The starting design is a 119-residue nanobody against a DUF2322 family protein from Acidithiobacillaceae. Its CDR3 pairs backbone to backbone with a strand near the target's N terminus, while side chains from all three CDRs reach the neighbouring helices.

Target: MTYQQGTTMSTTTLPNIDHVCKLLLYGGPLAQLQGELVKQPDQEISVAVLYQLALRHGVISPTAAREGLALLAAAGPAGDAGRAILERVLAEGDFLAVRVTR

Starting nanobody: ELQLVESGGGLVQAGGSLTVSCAASGFTVSTNVLGWSRQAPGKERELVAAIYPGGSTLYADTVKGRFTISRDNAKNTLYLQMNSLKPEDTAMYYCAKLHFSGYTVYYYWGQGTQVTVSG

The two are predicted to dock like this:
């Protein structure tokens, strides 16, 4: 790590998603399938971020969604699909469980 | 080289206001995603506010309506205006920049500026 006095840099690597076809998103009172995030070439970062949130938090809560939105904003257009999902979590106050499909 | 320098922290009474600043060099604030995070003793760092290149903003629920993030492109400086301060806002406030290179997230943050709210 290159250190400069006063400014710190650190890195983290998003999880490997080579095995992921899509993420299935479950929520609501009956834990129903609410949607999916398909791994498309232009949205791989969205998939990786949501996958990371599920690994770290178990479910995507509003708190997890705020963490992910900061990352997805930094990703630019590659974060668009993920942002849409997380903004919905914030708007509805709901939790999403994530299942990976191969 | 990239630098982020926070300033403007201090002691303020509950209900008061304070503005903290972040002088940026090595990159342009208007074309980057920037934010403020804070860390109170014994707690994890949390995102407080973010501003996107297009000017849209994101706030933590705990500060929404009280804090305003802004930037001055001519001075290459990021600001956080904090109003109606509460003792629970006491924390070290960090200016932060994130970007991706492939699947690696690069996180930059300064030394922080302390905000202490007495009740």
């Amino acid at each position: 790590m290159t250190y400069q006095q006063g400014t710190t840099m650190s890195t983290t690597t998003l999880p490997n998603i080579d095995h992921v076809c899509k993420l299935l998103l479950y929520g609501g009172p009956l834990a129903q399938l609410q949607g999916e995030l398909v791994k498309q070439p232009d949205q791989e970062i969205s998939v990786a971020v949501l996958y990371q949130l599920a690994l770290r938090h178990g479910v995507i809560s509003p708190t997890a969604a705020r963490e992910g939105l900061a990352l997805l904003a930094a990703a630019g257009p590659a974060g668009d699909a993920g942002r849409a999902i997380l903004e919905r979590v914030l708007a509805e106050g709901d939790f999403l469980a994530v299942r990976v499909t191969r | 080289e990239l630098q982020l320098v926070e300033s403007g922290g201090g002691l303020v009474q509950a209900g008061g206001s304070l503005t903290v600043s972040c002088a940026a060099s090595g990159f342009t604030v208007s074309t980057n995603v920037l934010g403020w995070s804070r860390q109170a003793p014994g707690k994890e760092r949390e995102l407080v506010a973010a501003i996107y290149p297009g000017g849209s903003t994101l706030y933590a629920d705990t500060v929404k309506g009280r804090f305003t993030i802004s930037r001055d492109n001519a001075k290459n400086t990021l600001y956080l205006q904090m109003n109606s301060l509460k003792p629970e806002d006491t924390a070290m406030y960090y200016c932060a920049k994130l970007h991706f290179s492939g699947y690696t997230v690069y996180y930059y943050w300064g030394q922080g500026t302390q905000v202490t709210v007495s009740g």

Numbering is sequential along each chain and follows no antibody scheme. Every structure and outcome here is computed, and none is measured. Each candidate is built on the best design so far, the parent.

The first candidate swaps binder phenylalanine 100 to leucine. This CDR3 ring lies among target Leu14, Ile45, Leu71, Ala74 and Ala75. What the swap does to predicted binding is strengthen it, and Leu100 carries forward. Leucine keeps only the alanines, and binder Thr104 loses its hydrogen bond to target Thr13, so the contacts do not explain the gain.

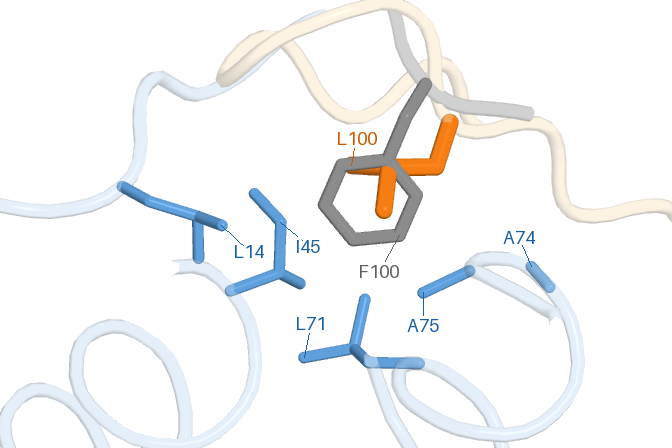
Phenylalanine 100 (gray) to leucine (orange), with target Leu14, Ile45, Leu71, Ala74 and Ala75 in blue. In every panel, a dashed line is a polar contact in that particular model; only those that persist from model to model count as bonds in the text.

Next come leucine 100 to phenylalanine and tyrosine 103 to threonine. Leu100 touches target Ala74 and Ala75; Tyr103 pairs with the backbone of target Leu14, covers Leu14, Ile45 and Ala48, and hydrogen-bonds to target Glu44. Modelled binding comes out far weaker than the parent's, with no reliable placement. Since the starting design docks with Phe100, losing the tyrosine is the likely cause.

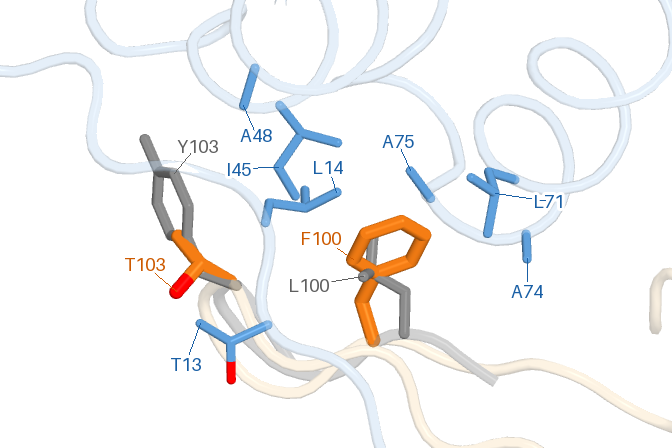
Leucine 100 to phenylalanine and tyrosine 103 to threonine, near target Leu14, Ile45, Ala48 and Ala74.

Another candidate combines tyrosine 103 to phenylalanine with valine 105 to asparagine. Tyr103 bonds to target Glu44, while Val105 pairs with target Thr12 and touches Leu14 and Leu71. This binder greatly underperforms the parent in prediction and finds no convincing position. A polar amide among leucines could be responsible, as could the missing hydroxyl.

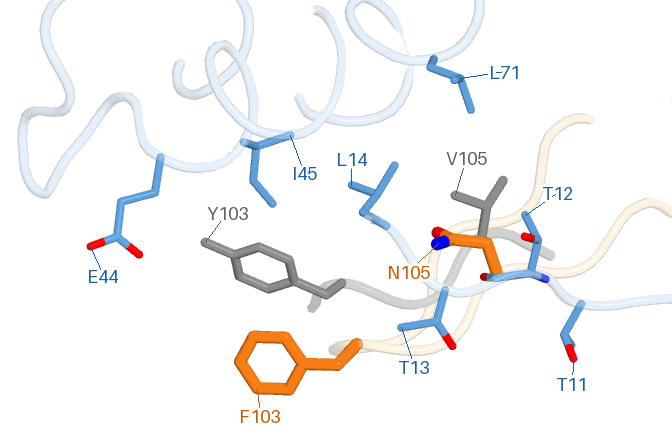
Tyrosine 103 to phenylalanine and valine 105 to asparagine, overlaid on the parent's pose near target Thr12, Leu14, Glu44 and Leu71.

Leucine 58 to serine, at a CDR2 position touching target Arg66 and Leu69, comes with valine 105 to isoleucine, beside target Leu14 and Leu71. The models suggest this binder may well hold just as before, so the parent stays. Ser58 makes no lasting contact, and Ile105 keeps the strand pairing and both leucines.

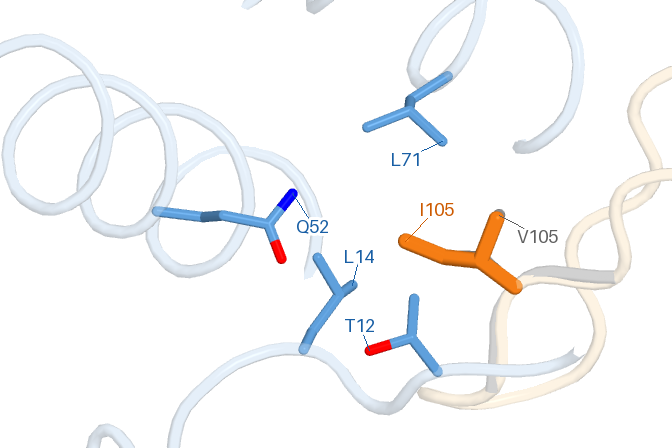
Valine 105 to isoleucine, with target Thr12, Leu14, Gln52 and Leu71.

Further along CDR3 are tyrosine 107 to leucine and tyrosine 108 to tryptophan. Tyr107 pairs with the backbone of target Ser10, and Tyr108 rests on Met9. The effect is to strengthen predicted binding greatly, and both swaps join the parent. Leu107 keeps the pairing, while Trp108 spans target Thr7 and Met9. Elsewhere, binder Glu44 engages target Thr63 and Arg66, binder Tyr52 bonds to the backbone of target Ala73, and binder Val33 leaves the helix. Broader strand coverage and this resettling probably help, though neither swap can be credited alone.

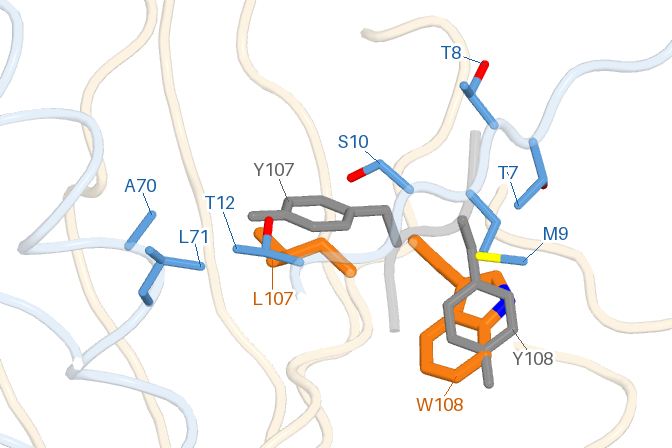
Tyrosine 107 to leucine and tyrosine 108 to tryptophan, along target Thr7, Thr8, Met9 and Ser10.

Valine 105 to tyrosine changes a residue now paired with target Thr12 and touching Leu71. Predicted binding comes out weaker than the parent's. The ring reaches target Leu14 and Val49 and bonds to the Leu71 backbone, but binder Glu44 and Tyr52 lose their polar links. Its bulk seems to be accommodated at the expense of the wider interface.

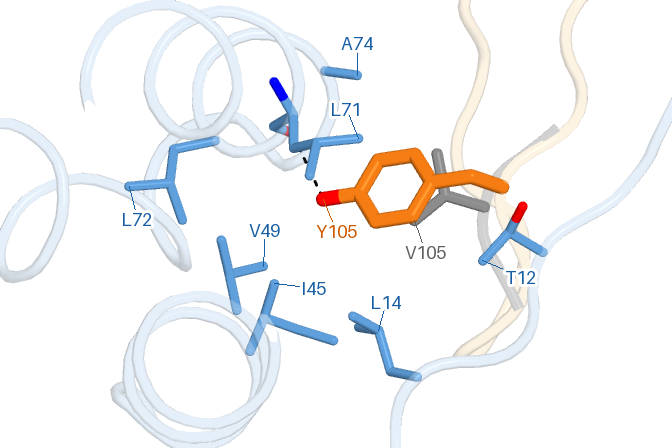
Valine 105 to tyrosine, among target Thr12, Leu14, Val49 and Leu71.

The next pair is tyrosine 52 to phenylalanine and valine 105 to isoleucine. Tyr52, in CDR2, bonds to the target's Ala73 backbone and touches Gly76; Val105 meets target Leu71. The binder bearing both underperforms the parent in the models. Ile105 adds target Leu14, and Phe52 lies against target Ala70 and Ala73 without the hydrogen bond. Binder Glu44 also disengages. The absent hydroxyl is a plausible cause.

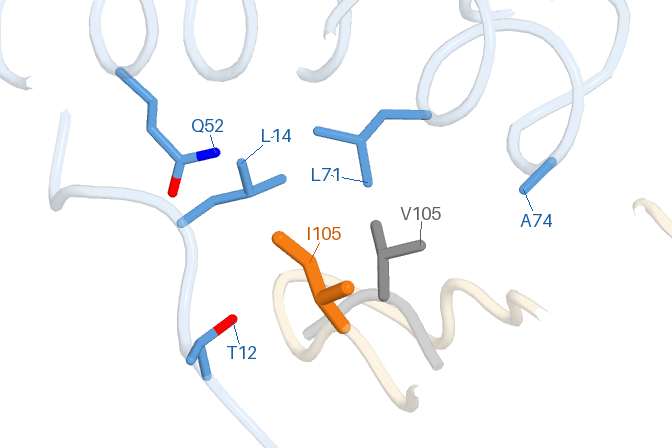
Valine 105 to isoleucine, beside target Thr12, Leu14, Leu71 and Ala74.

Tyrosine 52 to asparagine alone alters that same contact with target Ala73 and Gly76. This binder is expected to bind less avidly. Asn52 only grazes Ala73, and binder Glu44 again loses its partners. A short polar side chain apparently cannot match tyrosine's reach.

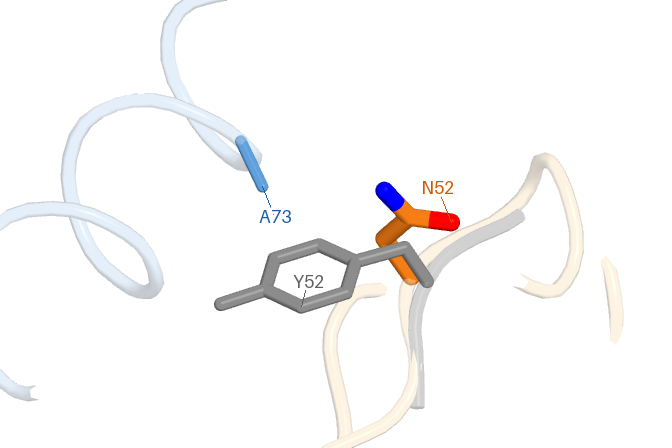
Tyrosine 52 to asparagine near target Ala73, with the parent overlaid on the new pose.

Valine 105 to isoleucine now comes by itself, next to target Thr12 and Leu71. It leaves predicted binding about as it is, and valine stays. Isoleucine adds target Leu14 to no evident benefit, which points to Phe52 as the liability in the earlier pair.

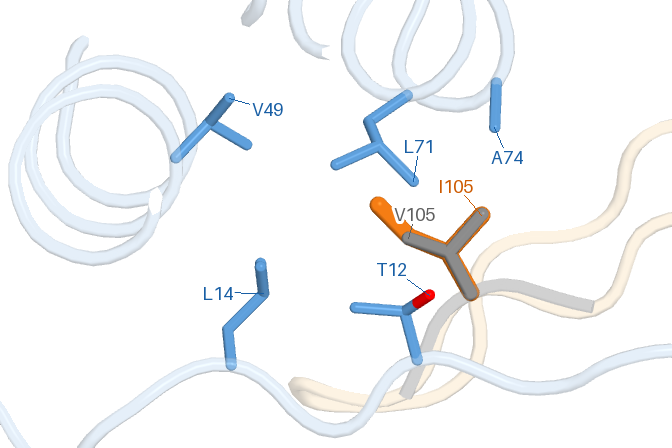
Valine 105 to isoleucine, with target Thr12, Leu14, Val49 and Leu71.

Serine 56 to arginine accompanies leucine 98 to tyrosine. Ser56 in CDR2 has no regular partner, and Leu98 in CDR3 touches target Ala73 and Ala74. Computed binding comes out stronger, making this the parent. Arg56 forms a salt bridge with target Asp80, though close to the like-charged Arg83, and Tyr98 extends over target Ala70 as well. Alanines leave a shallow helix face that should suit a flat ring, but either swap could supply the gain.

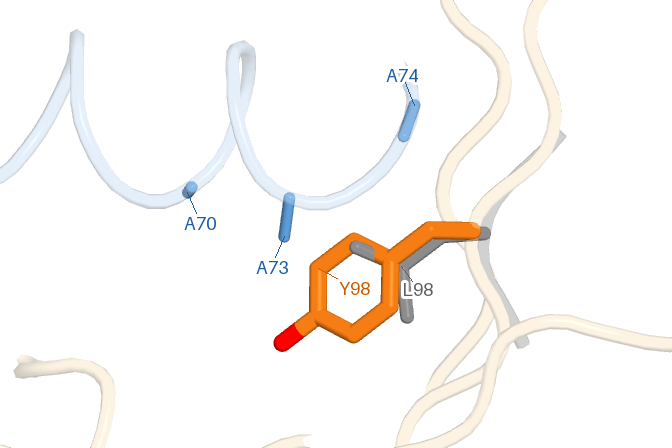
Leucine 98 to tyrosine, over target Ala70, Ala73 and Ala74.

Tyrosine 98 to phenylalanine takes the hydroxyl off the ring covering those alanines. This binder performs like the parent in prediction, and tyrosine stays. Phe98 covers the same residues, suggesting that the ring does the work.

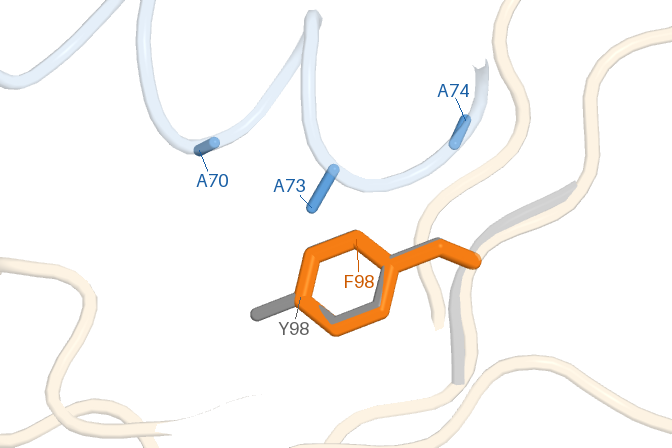
Tyrosine 98 to phenylalanine, over target Ala70, Ala73 and Ala74.

Then come leucine 100 to tyrosine and tyrosine 103 to valine. Leu100 now meets target Ile45, Ala74 and Ala75, and Tyr103 reaches target Leu14, Ile17, Ala48 and Glu44. The models have this binder holding less avidly. Tyr100 touches target Leu14, Ile45 and Ala74, while Val103 retains only the backbone pairing. The lost side-chain contacts probably matter, although a ring at 100 may cost something too.

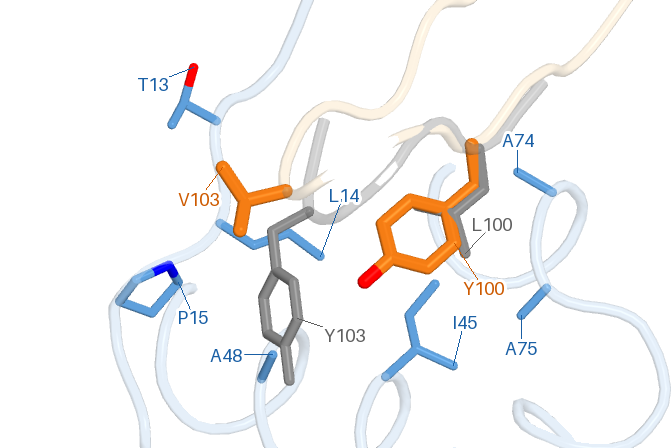
Leucine 100 to tyrosine and tyrosine 103 to valine, near target Leu14, Ile45, Ala48 and Ala74.

Leucine 58 to tryptophan and tyrosine 98 to valine change residues lying against target Arg83 and the alanine patch, respectively. Together they weaken predicted binding sharply. Trp58 keeps Arg83 and bonds to target Glu87, but Val98 reaches only Ala74. Uncovering the patch is a likely cost, though the tryptophan's share is unknown.

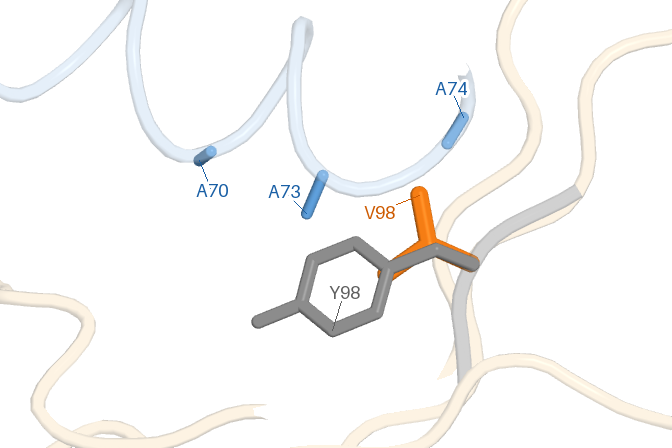
Tyrosine 98 to valine, with target Ala70, Ala73 and Ala74.

Leucine 107 to tyrosine and tryptophan 108 to tyrosine restore the starting residues where the parent meets target Ser10, Thr7 and Met9. Modelled binding comes out far weaker. The backbone pairing survives, and Tyr108 touches target Met1 and Met9 but misses Thr7. The side chains here evidently matter beyond the pairing itself.

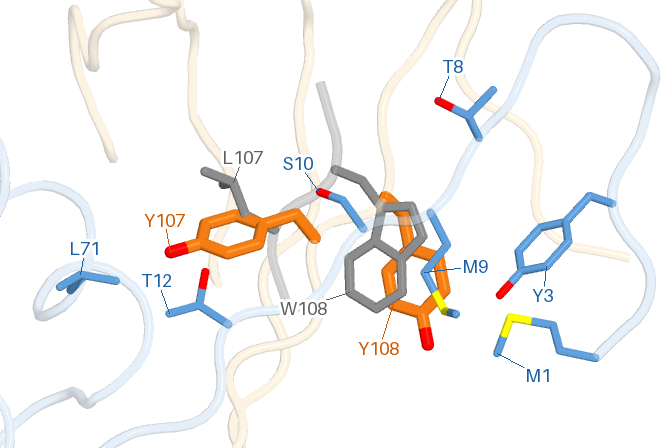
Leucine 107 and tryptophan 108 each to tyrosine, near target Met1, Met9 and Ser10.

Tyrosine 52 to methionine is paired with leucine 107 to asparagine. The old residues bond to the backbones of target Ala73 and Ser10, respectively. This binder falls far short of the parent in prediction. Met52 touches target Leu69 and Ala73 without a hydrogen bond, Asn107 stays paired, and binder Glu44 lets go. That resembles the other replacements of Tyr52, though asparagine, a poor strand former, may contribute.

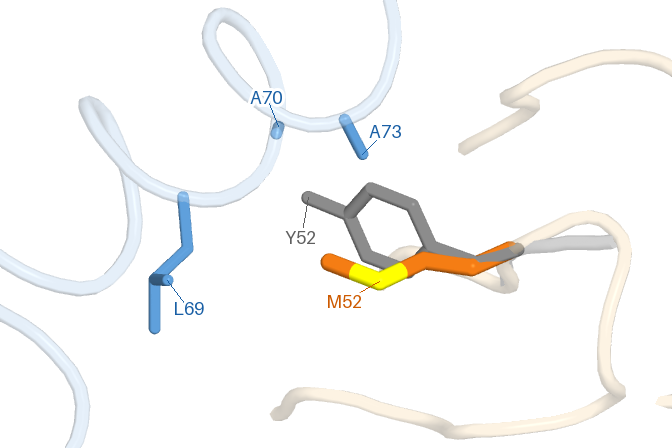
Tyrosine 52 to methionine near target Leu69, Ala70 and Ala73, with the parent overlaid on the new pose.

Valine 33 to alanine trims a CDR1 residue that only brushes target Ala73. By the models, it may well bind just as before, and the parent is kept. Ala33 has no persistent contact, so this position seems to contribute little.

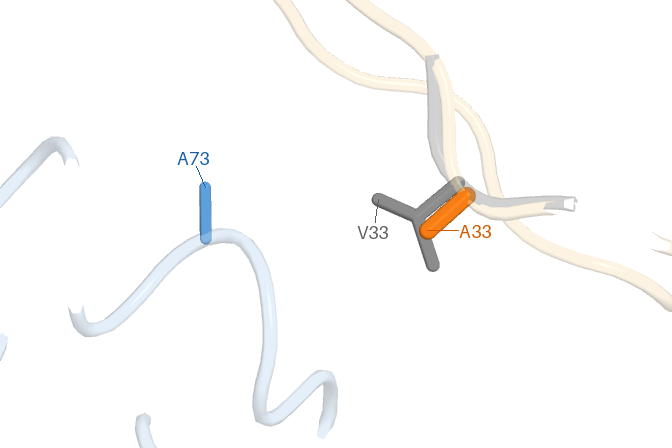
Valine 33 to alanine, beside target Ala73.

Tyrosine 98 to glutamine and leucine 107 to valine alter the contacts with the target's alanine patch and Ser10. What they do to predicted binding is weaken it greatly. The nanobody shifts: Gln98 meets target Ile45 and Pro77, while Val107, still paired, touches target Ala75 and Gly76. Losing the ring may unseat the helix contact, but the swaps are not separated.

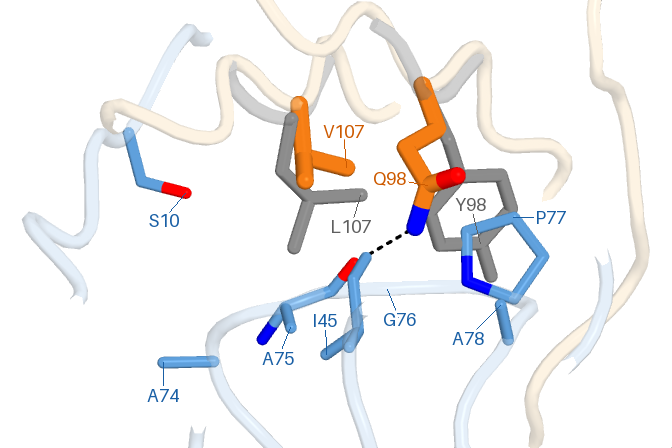
Tyrosine 98 to glutamine and leucine 107 to valine near target Ser10, Ile45, Ala75 and Pro77, with the parent overlaid on the new pose.

Tyrosine 98 to arginine puts a charge where the ring covers target Ala70, Ala73 and Ala74. Computed binding comes out far weaker than the parent's. The nanobody docks differently, with Arg98 meeting target Gly28, Pro29 and Phe95 and forming a salt bridge with Asp94. Presumably the alanine patch offers nothing to compensate a buried charge.

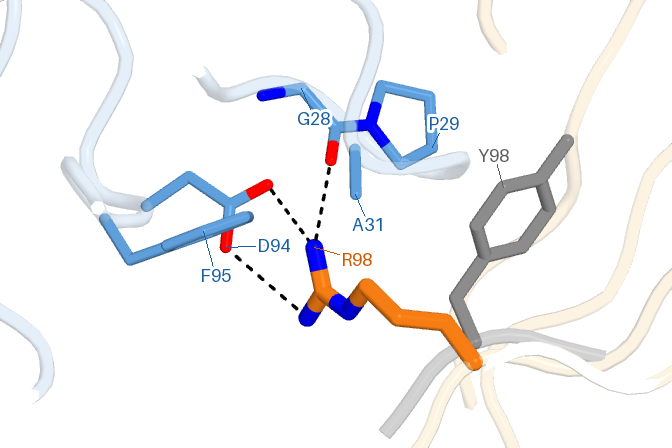
Tyrosine 98 to arginine near target Gly28, Pro29, Asp94 and Phe95, with the parent overlaid on the new pose.

The best design of the series carries Arg56, Tyr98, Leu100, Leu107 and Trp108. Its interface is confidently modelled, and its predicted binding ranks far above the starting design's.

Final nanobody: ELQLVESGGGLVQAGGSLTVSCAASGFTVSTNVLGWSRQAPGKERELVAAIYPGGRTLYADTVKGRFTISRDNAKNTLYLQMNSLKPEDTAMYYCAKYHLSGYTVYLWWGQGTQVTVSG

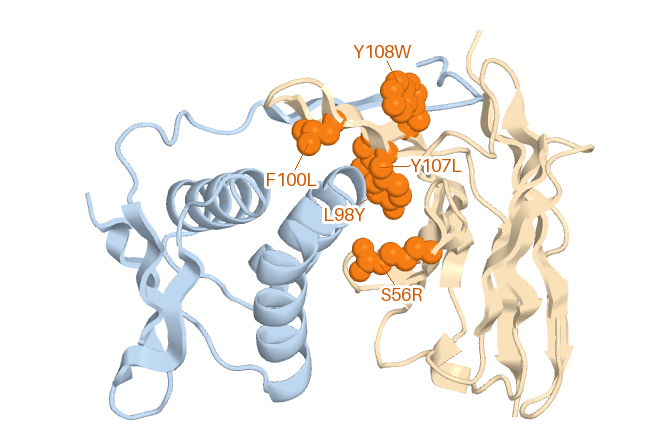
The final complex, with the target pale blue, the binder pale orange and side chains that differ from the start as orange spheres.

The predictions favor a binder that extends the target's N-terminal strand, pairing the backbones of binder positions 103, 105, 107 and 109 with target Leu14, Thr12, Ser10 and Thr8. Along that stretch they prefer tyrosine at 103 for its nonpolar contacts and bond to target Glu44, valine or isoleucine at 105, and leucine with tryptophan at 107 and 108. Against the helices they favor an aromatic ring at 98 over the alanines, leucine at 100, and tyrosine at 52 reaching the target's Ala73 backbone. Binder Glu44 opposite target Arg66, and binder Arg56 opposite target Asp80, accompany the best models, though neither is tested alone.

They argue against arginine at 98, a ring at 105, phenylalanine at 100 and replacing Tyr52. On the less certain evidence of paired swaps, they also disfavor small residues at 98 or 103 and polar amides at 98, 105 or 107.